# Heavy- and light-chain replacements against a DUF1048 domain-containing protein

The target is a DUF1048 domain-containing protein from the Terrabacteria group.

Target sequence: MGLMADKQAWRAHVAAVHDLPRDYEVVYLEIQKYVFKVGPVAADGQEKLLAELLQLFQDGAERQADVLDVTGHDVAAFADELIAGVGGVTLMDRYLAE

Starting antibody Fv, heavy chain then light chain, each numbered sequentially from its first residue: VH: EVQLVESGGGLVQPGGSLRLSCAASGFTISDYYMHWVRQAPGKGLEWVASINASDDYTSYADSVKGRFTISADTSKNTAYLQMNSLRAEDTAVYYCARELSEGPYSWIDDAMDYWGQGTLVTVSS VL: DIQMTQSPSSLSASVGDRVTITCRASQSLITNLLAWYQQKPGKAPKLLIYSDSTLQSGVPSRFSGSRSGTDFTLTISSLQPEDFATYYCQQNDYYGRITFGQGTKVELK

Computed backbone of the complex, before any changes:
Amino acid sequence: MGLMADKQAWRAHVAAVHDLPRDYEVVYLEIQKYVFKVGPVAADGQEKLLAELLQLFQDGAERQADVLDVTGHDVAAFADELIAGVGGVTLMDRYLAE
Amino acid sequence: EVQLVESGGGLVQPGGSLRLSCAASGFTISDYYMHWVRQAPGKGLEWVASINASDDYTSYADSVKGRFTISADTSKNTAYLQMNSLRAEDTAVYYCARELSEGPYSWIDDAMDYWGQGTLVTVSS
Amino acid sequence: DIQMTQSPSSLSASVGDRVTITCRASQSLITNLLAWYQQKPGKAPKLLIYSDSTLQSGVPSRFSGSRSGTDFTLTISSLQPEDFATYYCQQNDYYGRITFGQGTKVELK
Repeated sequence: MGLMADKQAWRAHVAAVHDLPRDYEVVYLEIQKYVFKVGPVAADGQEKLLAELLQLFQDGAERQADVLDVTGHDVAAFADELIAGVGGVTLMDRYLAE
Repeated sequence: EVQLVESGGGLVQPGGSLRLSCAASGFTISDYYMHWVRQAPGKGLEWVASINASDDYTSYADSVKGRFTISADTSKNTAYLQMNSLRAEDTAVYYCARELSEGPYSWIDDAMDYWGQGTLVTVSS
Repeated sequence: DIQMTQSPSSLSASVGDRVTITCRASQSLITNLLAWYQQKPGKAPKLLIYSDSTLQSGVPSRFSGSRSGTDFTLTISSLQPEDFATYYCQQNDYYGRITFGQGTKVELK
């Protein structure tokens, strides 16, 4: 039962990514691809990272910010910060303050 | 112990309808995503539709949208495929499959760990 | 809109050969958890590998999966007579749509 909730959350997450403005969606998918290629197989860290990324992008889109204003111009550096465990909450707080 | 048994295939004329059934045993379908996958004679596998039986979330291949409806009856532990407006290109063996719920990325994976033996649908003018 | 292209479409090999089958995704922007299936004539497909490289329970260890970029590889380290079959890769796009490769038929000499 818990796994079905996780599958539901992931399927809802994927749909929410689709609902982002196109420029946000494209950058999200590049970051997701990067995270799966460089991250460990451990499920919990990657899932939580991607959930925080989605929230950050949804908030940016609501502010009508350019996606590169949210990530910075070096998207790979932004992705590395997310992976290094700077804290999805901490990264979210920093970008939400903009 | 896990078994999926498809039924309801047969010969039907173009424009006709058929309802396929997939009776599950050894597990509860409301705990899994269920899929229909078809294979035309001599051809490869083609995904048709998926359902989460617990909340009726569904998705369809473009080739069948508007014509086919996937559904589930959890009280009978059975999934269904209602096929309307059938065409010659719908001729295939139709498999029912269960989505995997284990592994290192189990919440993402949509691999199909158990399959039925299939039921043949022939649409012939 | 993601296409999966398998190569080769068929091959012939001897018992004991190392066999490699490749599946290439047309785009690199989609969730990349690949599955491999074996199908013998008149039978349903059987799951071999999921999550790119995880071996399904009961599948012989001579089967393995790997990836490099958009190229996914199924390897049979020492082909056995029972490995005559058609092999399919599978992936999904992020809308829950599932795509299979067109298949690779492995024939024993």

Every structure and every outcome below was computed by modelling the complex and scoring its interface; none was measured.

## 1. Light-chain S28N and Y94F

This step paired S28N in CDR-L1 with Y94F in CDR-L3. Predicted binding improved, and both replacements entered the baseline. S28 had made no steady contact, whereas N28 packed against target F36. Y94 had packed only on target V14; F94 also reached W10, V17, Y28 and L29. The phenyl ring probably suits this largely hydrophobic patch, but the binder's pose also shifted, with heavy-chain D55 gaining a salt bridge to target R11 as heavy-chain E99 lost its own. The two effects cannot be separated here.

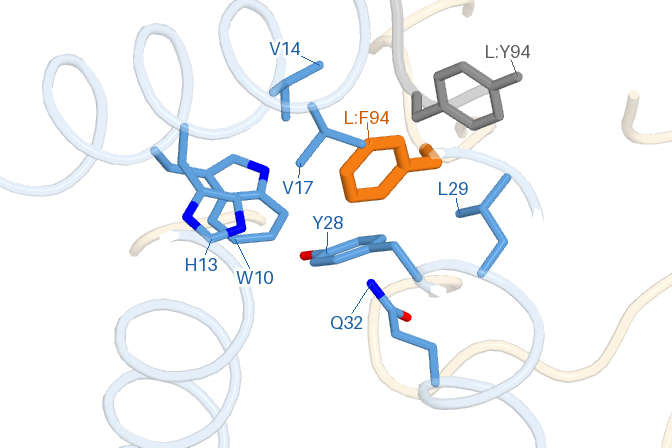
Light-chain Y94F, with the old side chain in gray, the new one in orange and target residues including W10, V14, V17, Y28 and L29 in blue. The close-ups each come from a single predicted structure, whose polar contacts are dashed; the discussion ignores those that don't recur across predictions.

## 2. Heavy-chain E102D and light-chain L29D

Here E102D in CDR-H3 was combined with L29D in CDR-L1. The pair is predicted to bind worse, so the baseline stayed as it was. Heavy-chain E102 had only grazed target L3, and D102 touched nothing steadily. Light-chain L29 had packed on target L29, Q32 and K33, all of which D29 lost. A short, charged side chain is probably a poor substitute for leucine's greasy contact, though the shared outcome cannot be assigned to either replacement.

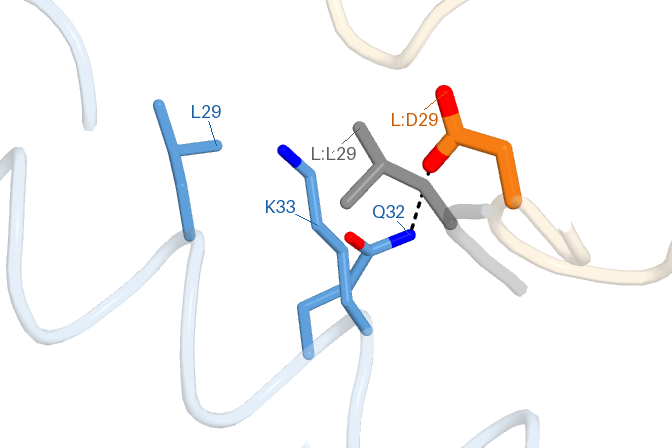
Light-chain L29D beside target L29, Q32 and K33.

## 3. Light-chain I30F and T31Q

Two neighbors in CDR-L1 changed together, I30F and T31Q. By the score the result was inferior, and neither was kept. I30 had packed on target Q32, V35, F36, Q46 and L50, with a backbone hydrogen bond to Q32; F30 packed on Q32 alone. T31 had packed on W10 and hydrogen-bonded to Q32 through both side chain and backbone, while Q31 packed on W10 and F36 without those bonds. The larger side chains may not fit where the originals sat, but the step does not show which one mattered more.

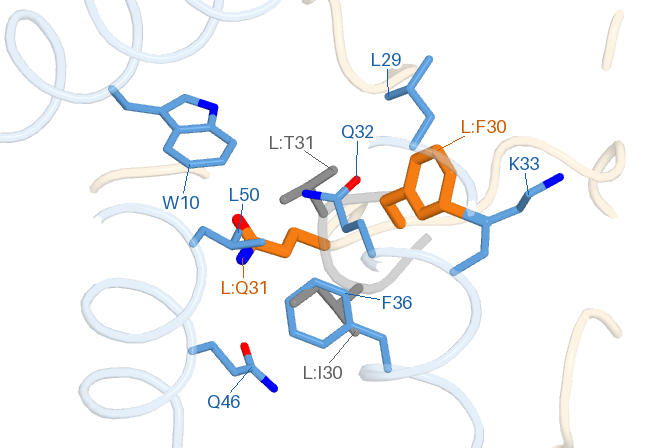
Light-chain I30F and T31Q, with target residues including W10, Q32, F36, Q46 and L50.

## 4. Heavy-chain N52D

N52D altered a single residue in CDR-H2. The modelled interface improved, and D52 joined the baseline. N52 had made only marginal contact with target M4 and R11. D52 packed on M4, hydrogen-bonded to Q8 and formed a salt bridge with R11. The likeliest reason is charge: aspartate is close to asparagine in size but carries the negative charge that an arginine can pair with. Heavy-chain L100 also gained a backbone hydrogen bond to target K7.

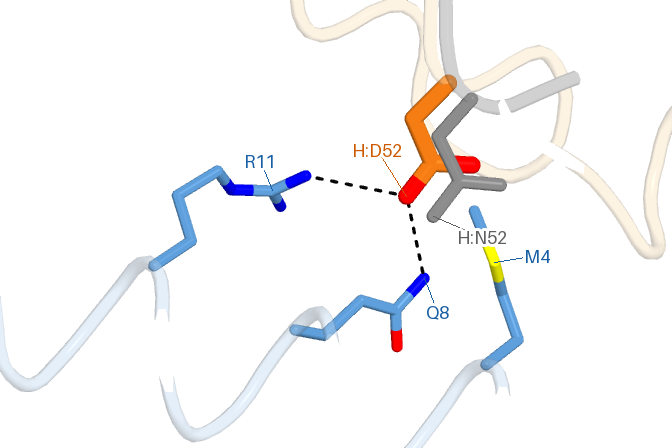
Heavy-chain N52D facing target M4, Q8 and R11.

## 5. Light-chain I30V

This step trimmed I30 in CDR-L1 to valine. It is expected to reduce affinity sharply, and isoleucine stayed in the baseline. I30 had packed on target Q32, V35, F36, Q46 and L50 and made a backbone hydrogen bond to Q32; V30 kept only the packing on F36. Valine is equally hydrophobic in character but smaller, so it may fill this site less well. The size of the drop is still surprising for so modest a change.

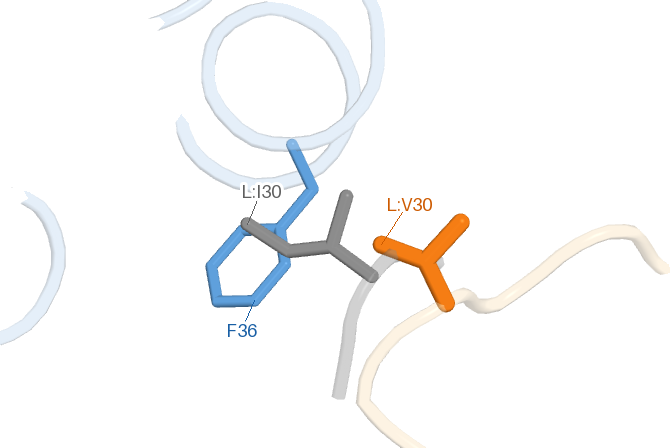
Light-chain I30V near target F36, with the old binder laid onto the new pose.

## 6. Heavy-chain D52E

At position 52 in CDR-H2, D52E kept the negative charge and lengthened the side chain. Predicted binding was greatly reduced, and D52 was retained. In the baseline, D52 packed on target M4, hydrogen-bonded to Q8 and formed a salt bridge with R11. The model could not place the E52 variant reliably, so there are no new contacts to compare. Glutamate's extra length may be hard to accommodate here, but that is a tentative reading.

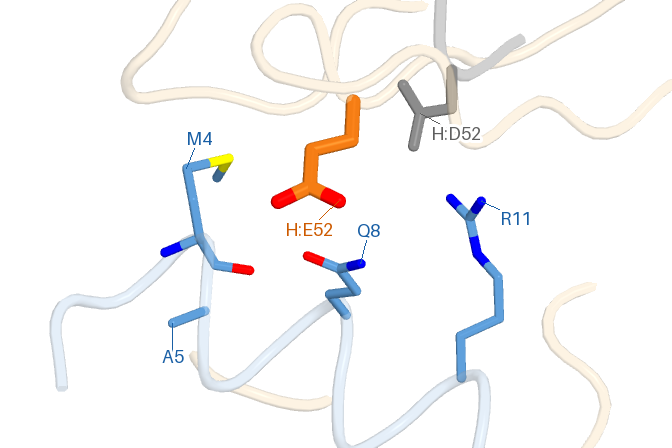
Heavy-chain D52E, with target M4, A5, Q8 and R11.

## 7. Heavy-chain Y105L

Y105L exchanged an aromatic residue in CDR-H3 for an aliphatic one. The variant came out far inferior by the score, leaving Y105 in the baseline. Y105 had packed on target A43, while the L105 complex could not be modelled with confidence. Leucine lacks tyrosine's ring and hydroxyl, and either may matter. One contact with a small alanine does not by itself explain so large a loss.

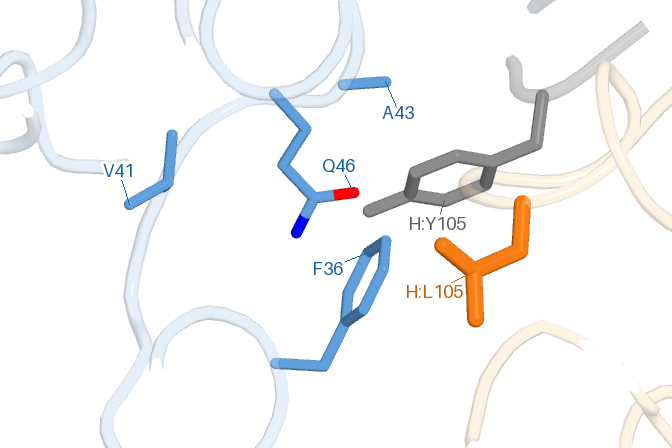
Heavy-chain Y105L, with target F36, V41, A43 and Q46.

## 8. Light-chain L29F

L29F put an aromatic ring into CDR-L1. It is predicted to bind worse, and leucine was kept. Light-chain L29 had packed on target Q32 and K33; F29 moved its packing to target L29 instead. The neighboring light-chain T31 also lost its backbone hydrogen bond to Q32. The bulkier ring, though still hydrophobic, probably disturbs how this loop settles on the target.

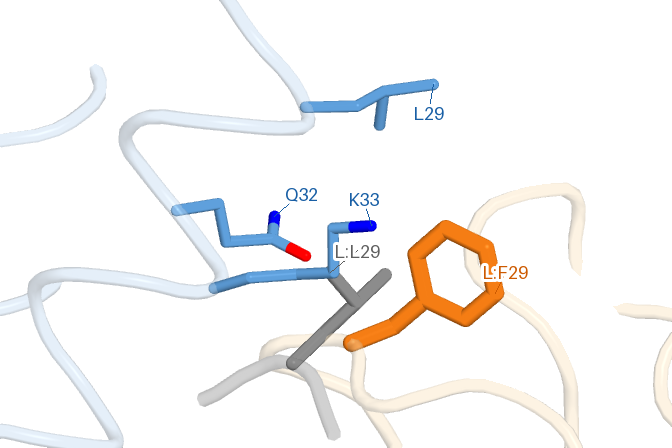
Light-chain L29F beside target L29, Q32 and K33.

## 9. Light-chain R97I

R97I replaced a positively charged CDR-L3 residue with a hydrophobic one. Predicted binding improved, and I97 was carried forward. Neither R97 nor I97 made a steady contact with the target. The one recorded gain was elsewhere, where light-chain L29 now packed on target L29 as well. Any benefit is therefore probably indirect, and the contacts do not show how it arises.

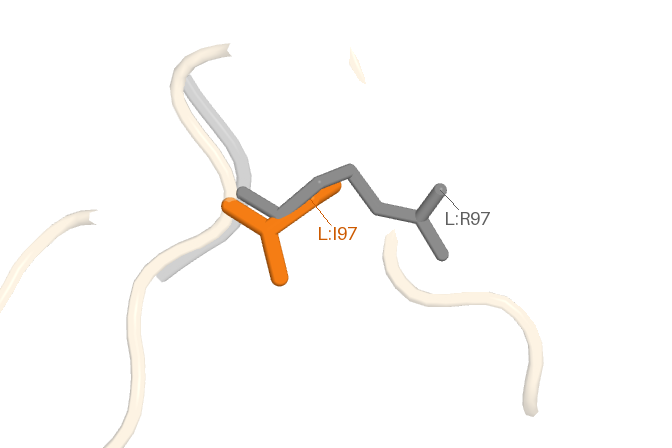
Light-chain R97I, with no target residue close enough to be drawn.

## 10. Light-chain L29V and Y95F

This step joined L29V in CDR-L1 to Y95F in CDR-L3. The modelled interface deteriorated, and the baseline was unchanged. Light-chain L29 had packed on target L29, Q32 and K33, but V29 only skimmed K33. Y95 had packed on V14 and H18 and hydrogen-bonded to E25; F95 kept the packing, added target L29 and lost the hydrogen bond. Light-chain I30 also lost contacts with V35, F36 and the backbone bond to Q32. Valine's smaller size and phenylalanine's missing hydroxyl could each contribute, in unknown shares.

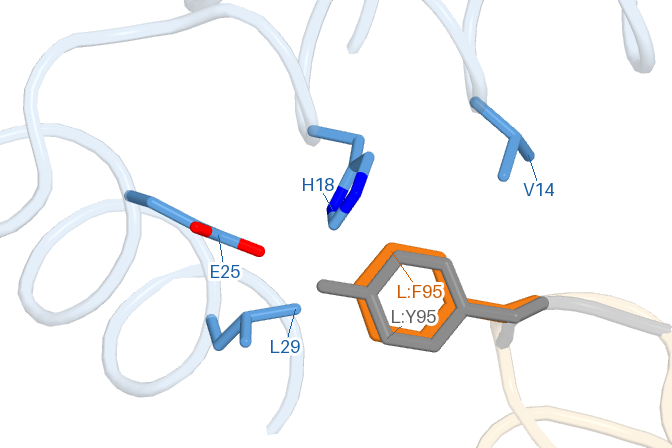
Light-chain Y95F, with target V14, H18, E25 and L29.

## 11. Light-chain T31P

T31P brought proline into CDR-L1. The score placed it below the baseline, so threonine remained. T31 had packed on target W10 and Q32 and hydrogen-bonded to Q32 through both side chain and backbone. P31 held no steady contact. Proline has no hydroxyl and a constrained backbone, which plausibly accounts for the loss. Around it, light-chain L29 dropped its packing on target L29, and I30 exchanged contacts with V35 and Q46 for one with W10.

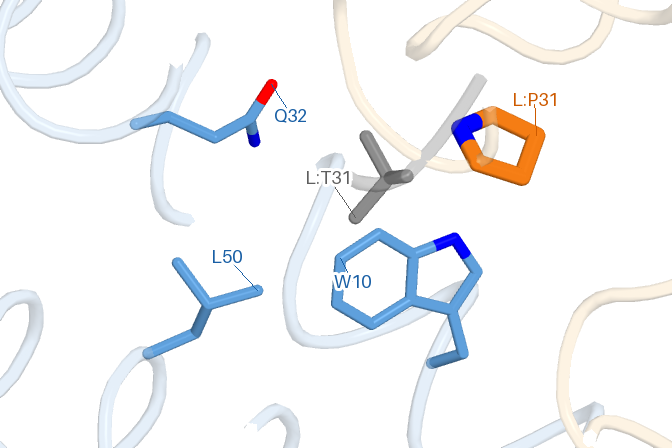
Light-chain T31P, with target W10, Q32 and L50.

## 12. Heavy-chain E99D

E99D shortened an acidic side chain in CDR-H3. Predicted binding was much reduced, and E99 was kept. The salt bridge to target K7 survived the replacement, so loss of that contact is not the explanation. Instead, heavy-chain D52 no longer packed on M4, and L100 and S106 lost their backbone hydrogen bonds to K7. New polar contacts from heavy-chain D55 to Q8 and D110 to K7 did not compensate. The shorter aspartate may have to sit differently to reach the lysine, at the expense of its surroundings.

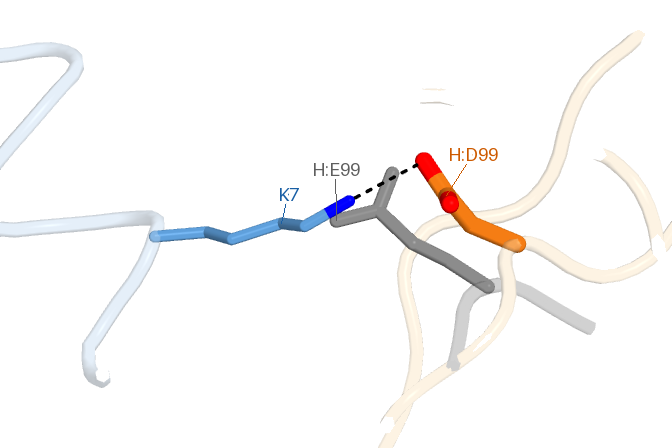
Heavy-chain E99D facing target K7.

## 13. Light-chain I30Q

I30Q placed a polar side chain in CDR-L1. It is predicted to bind worse than the baseline, which kept isoleucine. Q30 still packed on target F36 and Q46, and its side chain gained hydrogen bonds to Q46 and to the backbone of V41. It gave up packing on Q32, V35 and L50 and the backbone bond to Q32, while light-chain T31 lost its own backbone bond to Q32. The new polar contacts probably do not repay the hydrophobic ones.

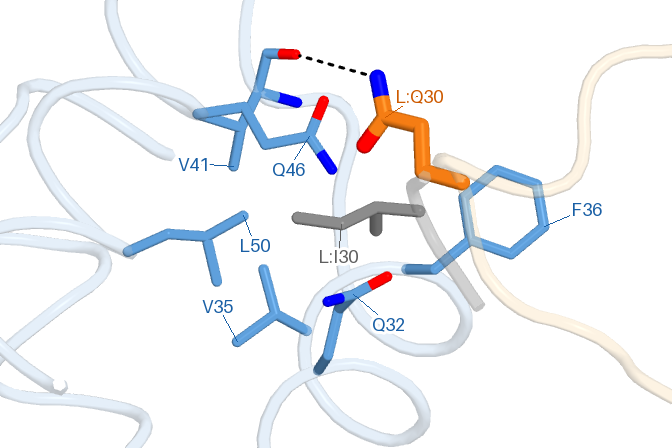
Light-chain I30Q, with target residues including F36, V41, Q46 and L50.

## 14. Heavy-chain Y33Q and Y105K

Tyrosines in CDR-H1 and CDR-H3 were replaced together, as Y33Q and Y105K. Affinity is expected to fall, and both tyrosines stayed. Y33 had packed on target M4 and K7 and hydrogen-bonded to R11; Q33 made only faint contact with M4 and R11. Y105 had packed on A43, whereas K105 just brushed Q46. Losing two aromatic rings probably weakened the packing, but the step cannot divide the effect between them.

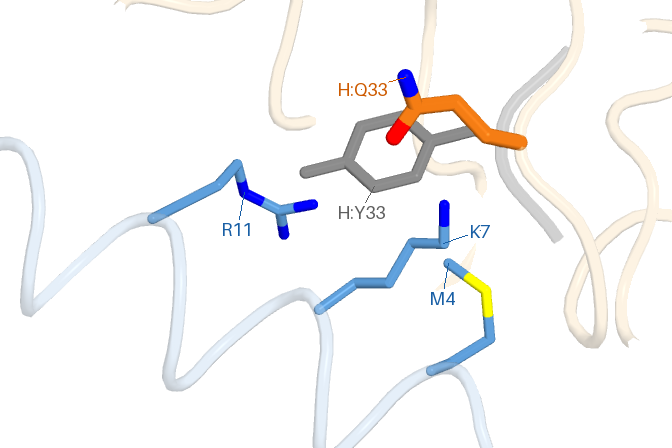
Heavy-chain Y33Q, with target M4, K7 and R11.

## 15. Heavy-chain E99Y and L100Y

Adjacent CDR-H3 residues became tyrosines in E99Y and L100Y. The pair scored far below the baseline and was not adopted. E99 had formed a salt bridge with target K7, and L100 a backbone hydrogen bond to the same lysine; neither tyrosine touched the target steadily. The pose shifted, and although heavy-chain D52 and E102 formed salt bridges with K7, Y33 lost its packing on M4 and K7. Removing the negative charge at 99 is a plausible cause, but it cannot be isolated from L100Y.

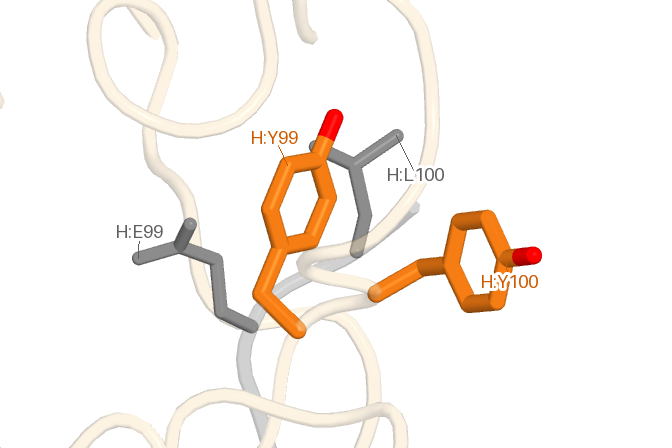
Heavy-chain E99Y and L100Y, with the old binder laid onto the new pose and no target residue close enough to be drawn.

## 16. Heavy-chain Y33K and S101P

Y33K in CDR-H1 was tried with S101P in CDR-H3. The modelled interface deteriorated badly, and the baseline held. Y33 had packed on target M4 and K7 and hydrogen-bonded to R11, all lost by K33. S101 had made only slight contact with L3 and K7, and P101 made none that lasted. Heavy-chain D52 also lost its contacts with M4 and Q8. A lysine facing target K7 and R11 is probably repelled by their like charge, though S101P may have contributed.

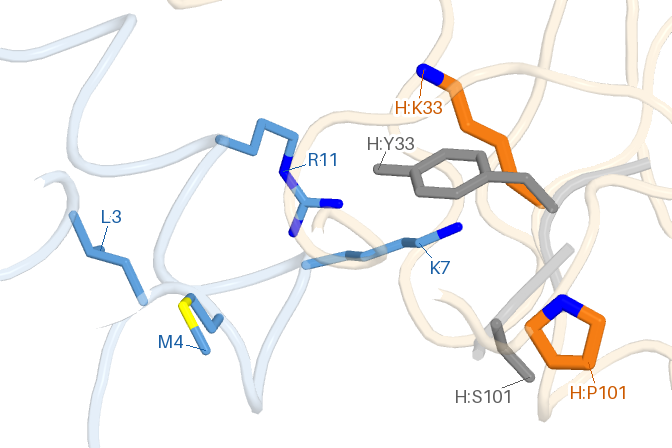
Heavy-chain Y33K and S101P, with target L3, M4, K7 and R11.

## 17. Light-chain F94Y

F94Y added a hydroxyl to the CDR-L3 ring. Predicted binding was far worse, and F94 was retained. F94 had packed on target W10, V14, V17, Y28 and L29, while the Y94 complex had no reliable modelled placement. A polar hydroxyl may be unwelcome in that mostly hydrophobic patch. Unlike the first step, this one tests the ring's hydroxyl alone.

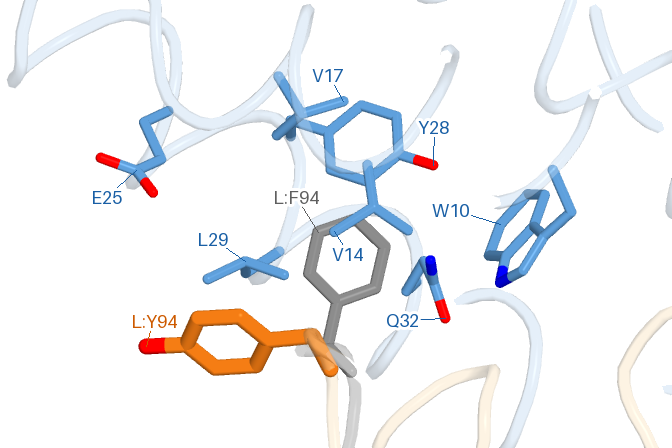
Light-chain F94Y, laid onto the earlier design's pose, with target residues including W10, V14, V17, Y28 and L29.

## 18. Heavy-chain E99Q and light-chain F94L

The last step combined E99Q in CDR-H3 with F94L in CDR-L3. It was heavily inferior by the score, and neither replacement was kept. E99 lost its salt bridge, with Q99 barely in contact with target K7. L94 still packed on W10 and V14 but not on V17, Y28 or L29. Heavy-chain W107 also lost its packing on D6. Lost charge on one side and a lost aromatic ring on the other are both plausible causes, and they cannot be told apart.

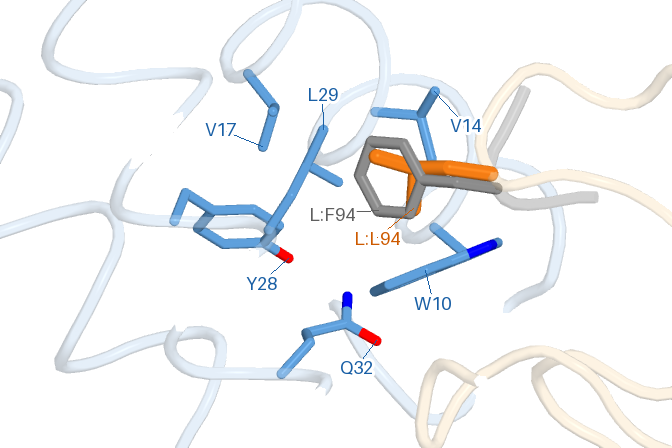
Light-chain F94L, with target residues including W10, V14, V17, Y28 and L29.

## The final design

The best design overall was the baseline set at step 9. It carries light-chain S28N, Y94F and R97I with heavy-chain N52D, and is predicted to bind far better than the starting antibody.

Final sequence: VH: EVQLVESGGGLVQPGGSLRLSCAASGFTISDYYMHWVRQAPGKGLEWVASIDASDDYTSYADSVKGRFTISADTSKNTAYLQMNSLRAEDTAVYYCARELSEGPYSWIDDAMDYWGQGTLVTVSS VL: DIQMTQSPSSLSASVGDRVTITCRASQNLITNLLAWYQQKPGKAPKLLIYSDSTLQSGVPSRFSGSRSGTDFTLTISSLQPEDFATYYCQQNDFYGIITFGQGTKVELK

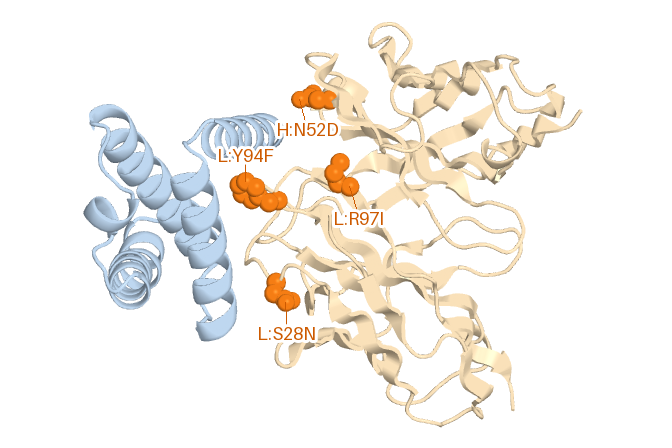
The whole final complex, with the target in pale blue, the binder in pale orange and the side chains that differ from the start as orange spheres.

## What this target wants from a binder

On the heavy chain, the predictions favor negative charge of a particular length opposite target K7 and R11. Position 52 favors aspartate over both asparagine and glutamate. Position 99 favors glutamate: aspartate alone was much worse, and glutamine and tyrosine also fared badly, though each came with a second replacement. Tyrosine is favored at 105, where leucine alone was costly. It also appears to suit 33, but glutamine and lysine there were tested only in pairs.

On the light chain, the predictions favor a snug hydrophobic surface. Position 94 wants phenylalanine, which packs among W10, V14, V17, Y28 and L29; tyrosine alone was far worse, and leucine did poorly in a pair. Position 30 wants isoleucine, since valine and glutamine each lost ground alone. Leucine is favored at 29 over phenylalanine, with valine and aspartate less certain because they were paired. Threonine suits 31 better than proline, and probably better than glutamine. Tyrosine at 95 keeps a hydrogen bond to E25, but its value was not isolated, nor was that of asparagine at 28. Isoleucine at 97 is favored over arginine for reasons the contacts do not reveal.

The things to avoid, on these predictions, are changing the length of the acidic side chains at heavy-chain 52 and 99, adding polarity at light-chain 30 or 94, and assuming that a conservative replacement is a safe one. New contacts were also a poor guide by themselves: several variants gained hydrogen bonds or salt bridges and were still predicted to bind worse.